# Substitutions in a minibinder against a BLUF domain protein

The target was a BLUF domain-containing protein from Gammaproteobacteria.

Target sequence: MSEPLLQLTYISDIPSSLTASDIAAIHQQANRNNQQLGLTGLLLHTGRHFMQLLEGPAPLVRSRFAIIAADPRHQQVRLISERSIASRQFPNWHMGLKRLLDQDEDADLTAVINLYGQQQHFSPQHAEAIALLFQAV

Starting binder: MSPPEIIVSFVKEALDLLEEHAGSPEYDEIRRELKEEFAELVERYGSQVDPKLLRVLIRAFEKITA

The two are predicted to dock like this:
């Protein structure tokens, strides 16, 4: 790939009206779209928030994010960061899904993501701290 | 609050305080005090946090206070 790569991270609220079946459908659609567009990433959800890392050619990442931001199944979509990258962090995942519920293994990360999910605005330093959370997945 | 929430809440408050005092004469003293307090929190609560997450939180704090 000789095109510039962009990595974008966002957090959003999950509407209380969404069911587990709705969330599975969102993931299936994201996986199909990313496969067709050559995008990769990881979608996390904690029961209260979606947090996603999305990477690939910059125009495609940006257009995909704009569609996500207009989707009513994602409320209060807040961009955390976007940056140019030399190589993908999740190259083998068109869209990985990690359900982070209050289970022993994931409980700490779930609690931390839910705390950041209460923020409405992210300074560059906050954004960097949050982006590092994907390394704990 | 759980141990990971205590550590993250401190990291968030520390960042807010440093941003508030950016460029002030008190900045370096505040930064030193925050580093000492963070070390105490890690000593007190760190064994009760998932090790992989704790490592990430320590790295985040180090970047904030660099």
């Amino acid at each position: 790939m000789s095109e510039p790569l962009l990595q974008l991270t966002y957090i959003s609220d999950i509407p209380s009206s969404l069911t587990a079946s709705d969330i599975a459908a969102i993931h299936q659609q994201a996986n199909r779209n990313n496969q067709q567009l050559g995008l990769t990433g990881l979608l996390l959800h904690t029961g209260r928030h979606f947090m996603q890392l999305l990477e690939g050619p910059a125009p495609l990442v940006r257009s995909r994010f704009a569609i996500i931001a207009a989707d009513p199944r994602h409320q209060q979509v807040r961009l955390i960061s976007e940056r140019s990258i030399a190589s993908r962090q999740f190259p083998n995942w068109h869209m990985g899904l990690k359900r982070l519920l209050d289970q022993d293994e994931d409980a700490d990360l779930t609690a931390v993501i839910n705390l950041y999910g209460q923020q409405q605005h992210f300074s560059p330093q906050h954004a960097e701290a949050i982006a590092l959370l994907f390394q704990a997945v | 609050m759980s141990p990971p929430e205590i550590i993250v809440s401190f990291v968030k408050e520390a960042l807010d305080l440093l941003e508030e005092h950016a460029g002030s004469p008190e900045y370096d003293e505040i930064r030193r005090e925050l580093k000492e307090e963070f070390a105490e929190l890690v000593e007190r609560y760190g064994s009760q946090v998932d090790p992989k997450l704790l490592r990430v939180l320590i790295r985040a704090f180090e970047k904030i206070t660099a």

All structures and binding effects described here were computed, not measured.

## Around target Asp108

According to the prediction, changing binder leucine 53 to methionine made binding far worse than in the starting design, the initial baseline. Leu53, on helix 3, had rested against target Asp108 and Leu109. The variant could not be placed reliably, perhaps because flexible methionine supported this patch less well than branched leucine.

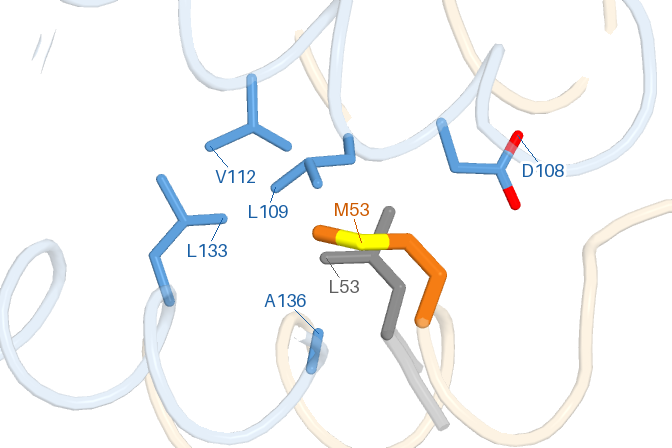
Leucine 53 (gray) to methionine (orange), with target residues including Asp108 and Leu109 in blue. The close-ups each come from a single predicted structure, whose polar contacts are dashed; the discussion ignores those that don't recur across predictions.

Changing binder aspartate 50 to asparagine strengthened the predicted interaction and set a new baseline. Both loop residues lay against target Asp108 and hydrogen-bonded to it through the backbone. With those contacts unchanged, the gain may have come from removing charge repulsion while preserving size.

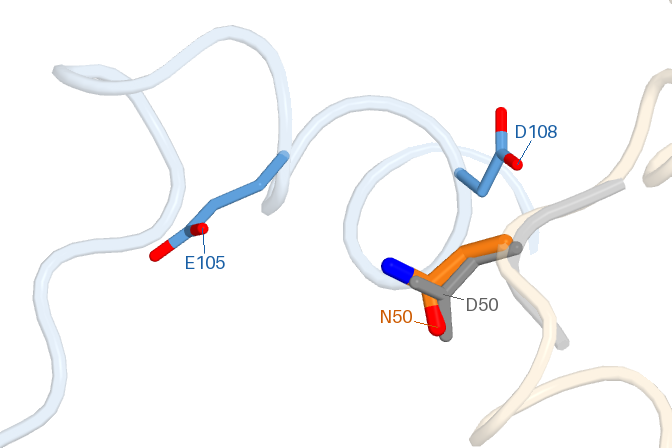
Aspartate 50 to asparagine, beside target Glu105 and Asp108.

The modelled effect of binder proline 4 to leucine was strongly negative. Pro4 had touched target Asp108, and the variant had no dependable binding position. Proline's rigid ring may have helped shape the start of helix 1.

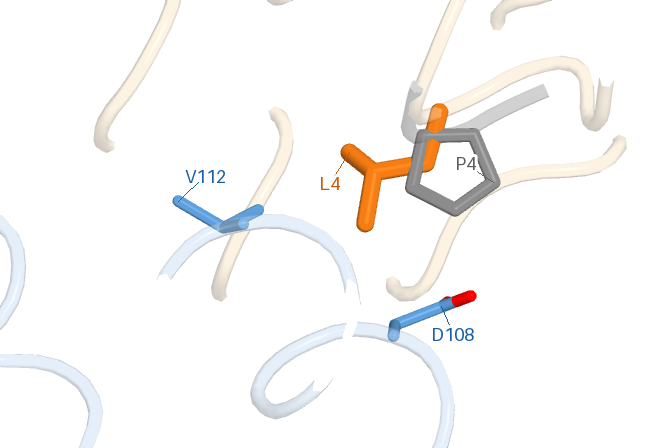
Proline 4 to leucine, near target Asp108 and Val112.

## The face of binder helix 1

Predicted affinity improved after binder valine 8 to glycine, which was carried forward. Valine had contacted target Val112, Leu115 and Tyr116, whereas glycine made a backbone hydrogen bond to Tyr116, possibly by leaving room for its ring. Binder Lys12 traded a hydrogen bond with target Gln119 for packing and lost contact with target His126, while binder Lys63 reached target Leu132.

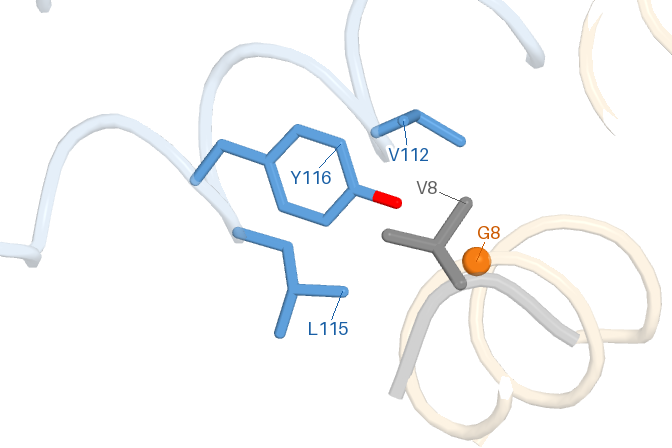
Valine 8 to glycine, facing target Val112, Leu115 and Tyr116.

For binder aspartate 16 to histidine, the computed change in binding was a decrease. Aspartate's hydrogen bond to target His126 disappeared, and histidine found no lasting partner. Binder Lys12 regained contact with His126, evidently without making up the loss.

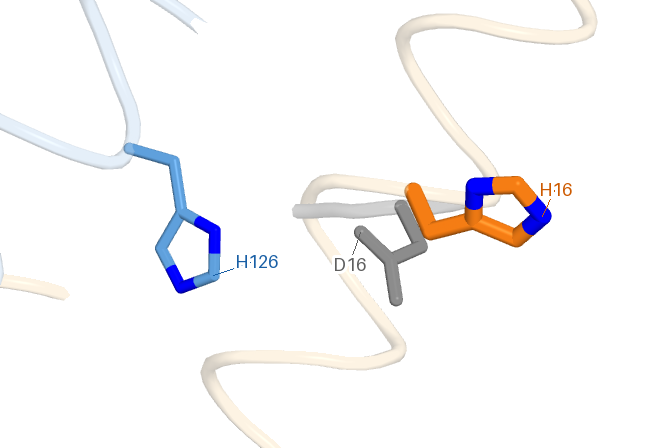
Aspartate 16 to histidine, with target His126.

The variant with binder aspartate 16 to glutamine was also predicted to reduce affinity. Glutamine can form hydrogen bonds, yet it kept no stable contact with the target. Together, the two variants suggested that target His126 preferred a short, negatively charged partner.

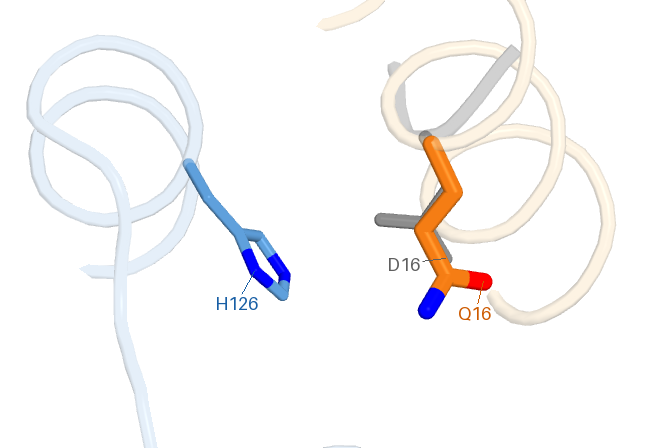
Aspartate 16 to glutamine, with target His126.

With binder glutamate 19 changed to arginine, the design was predicted to bind far worse than the baseline. Glutamate had hydrogen-bonded to target Ser123. The variant sat differently, with arginine bonding to the backbone of target Arg88 and Gln89, so the longer, oppositely charged side chain probably did not suit the original site.

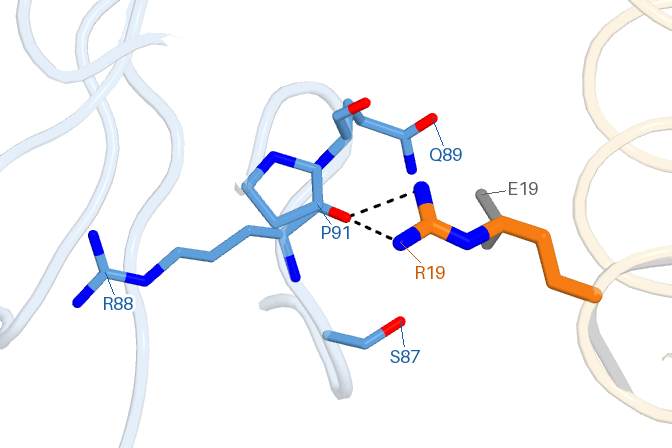
Glutamate 19 to arginine near target Arg88 and Gln89, with the old binder overlaid on the new pose.

Changing binder lysine 12 to tyrosine left the modelled binding strength about the same. Tyrosine kept lysine's contacts with target Tyr116 and Gln119 and reached target Phe122 and His126. It also hydrogen-bonded to the backbone of target His121 and, through its own backbone, to His126. The contacts did not explain why no gain followed.

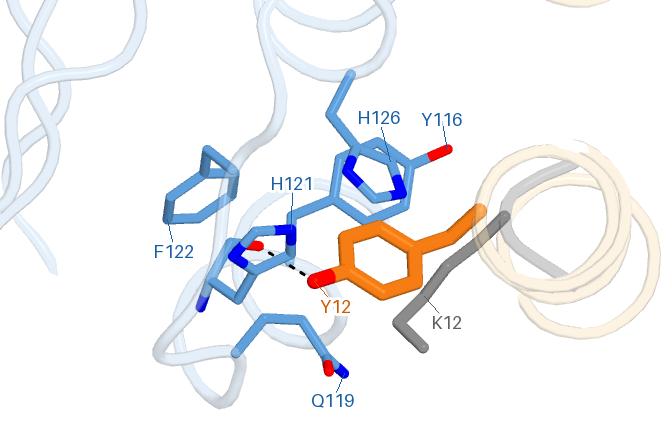
Lysine 12 to tyrosine, among target Tyr116, Gln119, His121, Phe122 and His126.

## Across binder helices 1 and 3 and the loop

The combined effect of binder glutamate 5 to tryptophan and leucine 57 to glycine on predicted binding was strongly negative. Glu5 had rested on target Ala111, while tryptophan only grazed that residue, Asp108 and Val112. On helix 3, glycine lost leucine's faint contacts with target Tyr116 and Leu133. Binder Gly8 also lost its hydrogen bond, and binder Asn50 its packing. This variant alone could not apportion the damage between the substitutions.

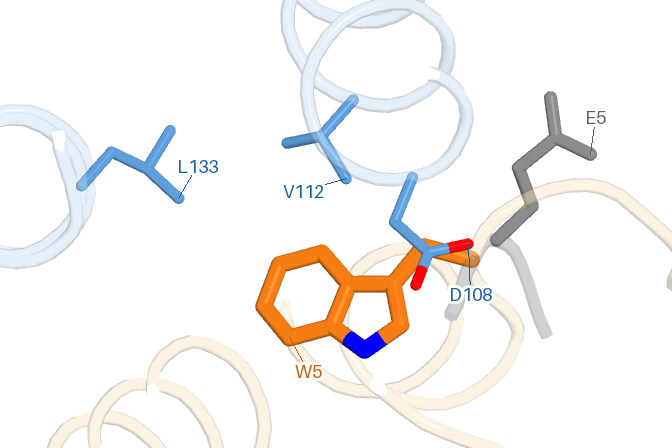
Glutamate 5 to tryptophan near target Asp108, Val112 and Leu133, with the old binder overlaid on the new pose.

Expected affinity after binder lysine 52 to arginine was essentially unchanged, so lysine stayed. Both helix 3 residues lay against target Ala136 and hydrogen-bonded to the backbone of target Val137. Either long, basic side chain apparently served.

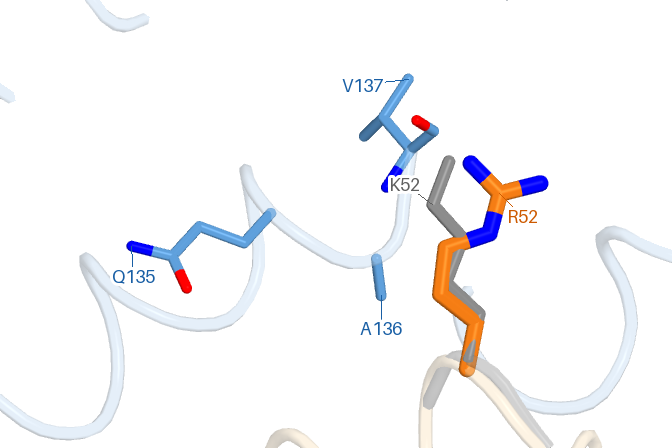
Lysine 52 to arginine, beside target Gln135, Ala136 and Val137.

For binder leucine 15 to asparagine together with leucine 53 to tyrosine, computed binding fell sharply. Leu15 had contacted target Gln125 and His126, and Leu53 target Asp108, Leu109 and Ala136. No trustworthy arrangement emerged for the variant. Lost hydrophobic surface at 15, extra bulk at 53, or both could have been responsible.

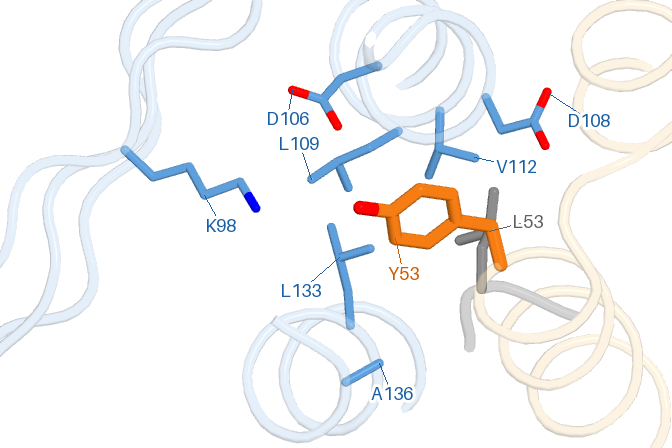
Leucine 53 to tyrosine, with target residues including Asp108, Leu109 and Ala136.

Binder asparagine 50 to lysine was classed by the prediction as strongly affinity-reducing. Lysine preserved the loop's contacts with target Asp108 and added hydrogen bonds to the backbone of target Asp104 and Glu105. These contacts did not account for the drop, but an acidic neighborhood was evidently no guarantee that a positive charge would help.

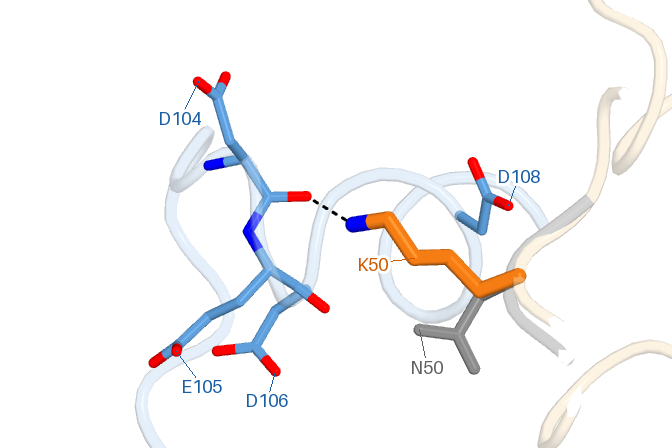
Asparagine 50 to lysine, near target Asp104, Glu105, Asp106 and Asp108.

According to the prediction, the variant with binder leucine 15 to lysine bound far worse than the baseline. The binder shifted, and lysine met target Gln135 instead of Gln125 and His126. A charge may have been too costly to accommodate where leucine had packed.

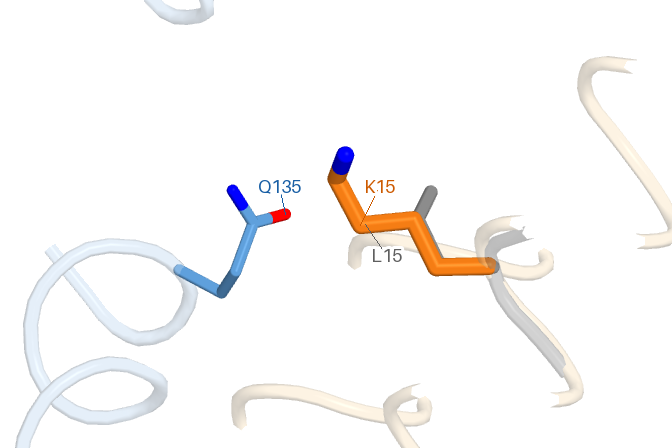
Leucine 15 to lysine near target Gln135, with the old binder overlaid on the new pose.

On its own, binder leucine 57 to glycine greatly weakened the predicted interaction. Leucine had only brushed target Tyr116 and Leu133, yet its removal cost the hydrogen bonds from binder Gly8 to target Tyr116 and from binder Lys52 to target Val137. It probably braced the surrounding interface, and its loss could have sufficed to explain the earlier result alongside tryptophan 5.

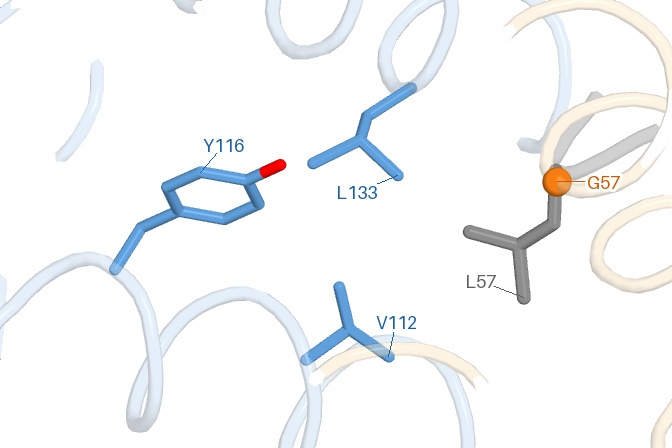
Leucine 57 to glycine, facing target Val112, Tyr116 and Leu133.

The computed effect of binder leucine 57 to tyrosine was also strongly negative. Leucine's light contacts gave way to a complex that could not be modelled with confidence. Taken with glycine, this suggested a space suited to a medium-sized hydrophobic side chain.

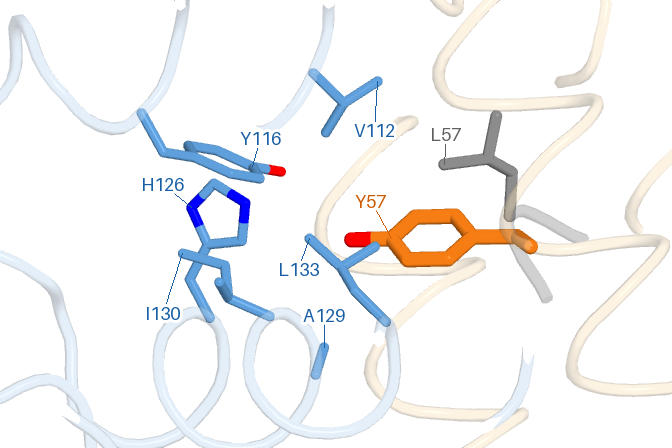
Leucine 57 to tyrosine, with target residues including Tyr116, Ile130 and Leu133.

Predicted affinity improved after binder lysine 12 to phenylalanine together with leucine 15 to isoleucine, and both entered the baseline. Phenylalanine kept contact with target Tyr116 and Gln119 and added Phe122, His126 and Ile130. Isoleucine retained leucine's partners, target Gln125 and His126, and binder Ile64 also reached Gln125. A nonpolar ring plausibly suited this aromatic-rich patch, but neither substitution was tested alone, and tyrosine at 12 had brought no gain.

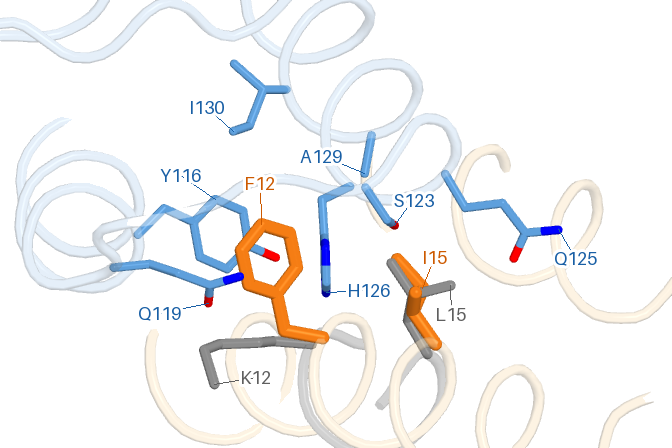
Lysine 12 to phenylalanine and leucine 15 to isoleucine, with target residues including Tyr116, Gln119, Gln125, His126 and Ile130.

## Binder helix 2 and the edge near target Gln135

For binder leucine 41 to isoleucine, the computed change in binding was negligible, and leucine was retained. Neither side chain on helix 2 engaged the target consistently, in keeping with a conservative substitution outside the interface.

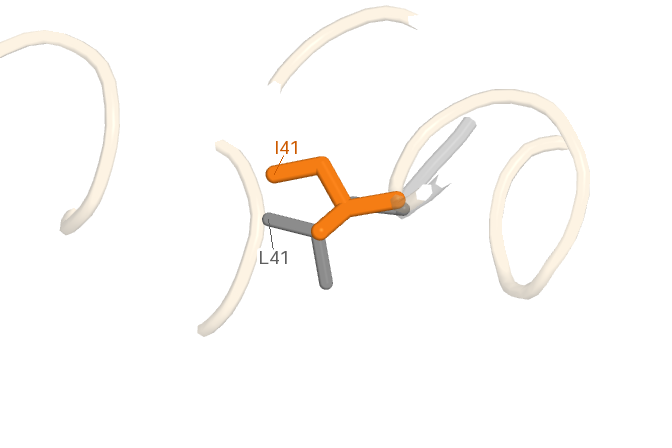
Leucine 41 to isoleucine, with no target residue close enough to be drawn.

Binder arginine 59 to glutamine was predicted to be roughly affinity-neutral and was not kept. On helix 3, glutamine preserved the packing against target Leu132 but lost the hydrogen bond to target Gln135, suggesting that this bond contributed little.

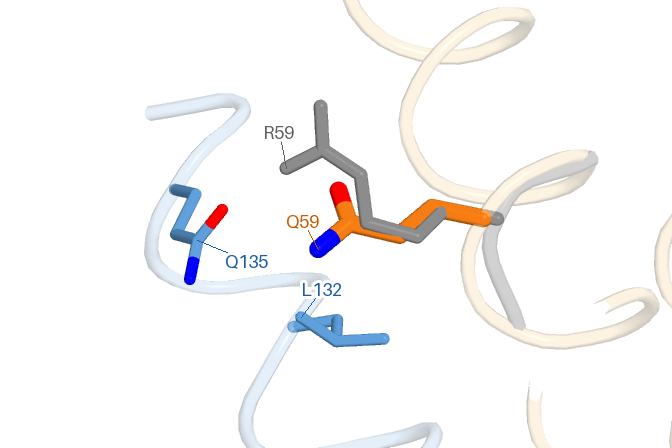
Arginine 59 to glutamine, beside target Leu132 and Gln135.

## The whole interface

The best design carried Gly8, Phe12, Ile15 and Asn50. It was predicted to bind far better than the starting design, with a confidently modelled interface.

Final binder: MSPPEIIGSFVFEAIDLLEEHAGSPEYDEIRRELKEEFAELVERYGSQVNPKLLRVLIRAFEKITA

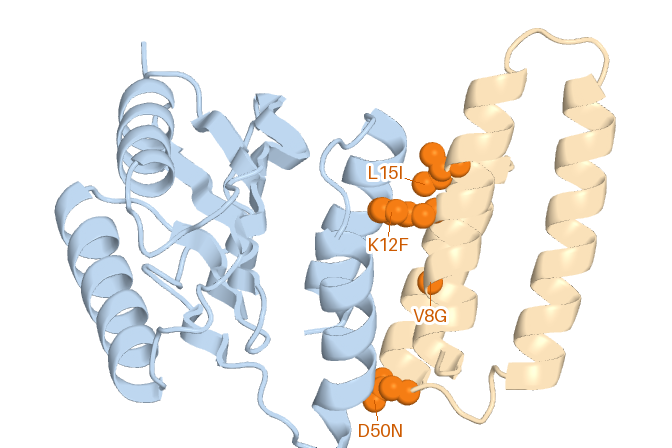
The final complex, with the target in pale blue, the binder in pale orange and side chains that differ from the start as orange spheres.

On binder helix 1, the predictions favored proline at 4 and glycine at 8, whose backbone bonded to target Tyr116. They also favored Phe12 and Ile15 as a pair around target His126, with acidic Asp16 and Glu19 hydrogen-bonding to target His126 and Ser123, respectively.

In the binder's loop, small, neutral Asn50 was preferred beside target Asp108. Helix 3 did best with leucines at 53 and 57, while its untested Val56 and Ala60 covered the target helix from Ala129 to Ala136. Binder position 52 tolerated arginine, and 59 glutamine.

The predictions argued against lysine at binder positions 15 or 50, arginine at 19, histidine or glutamine at 16, leucine at 4, methionine at 53, and a much smaller or larger residue at 57. They favored preserving fit and existing support, since added contacts alone did not reliably improve modelled binding.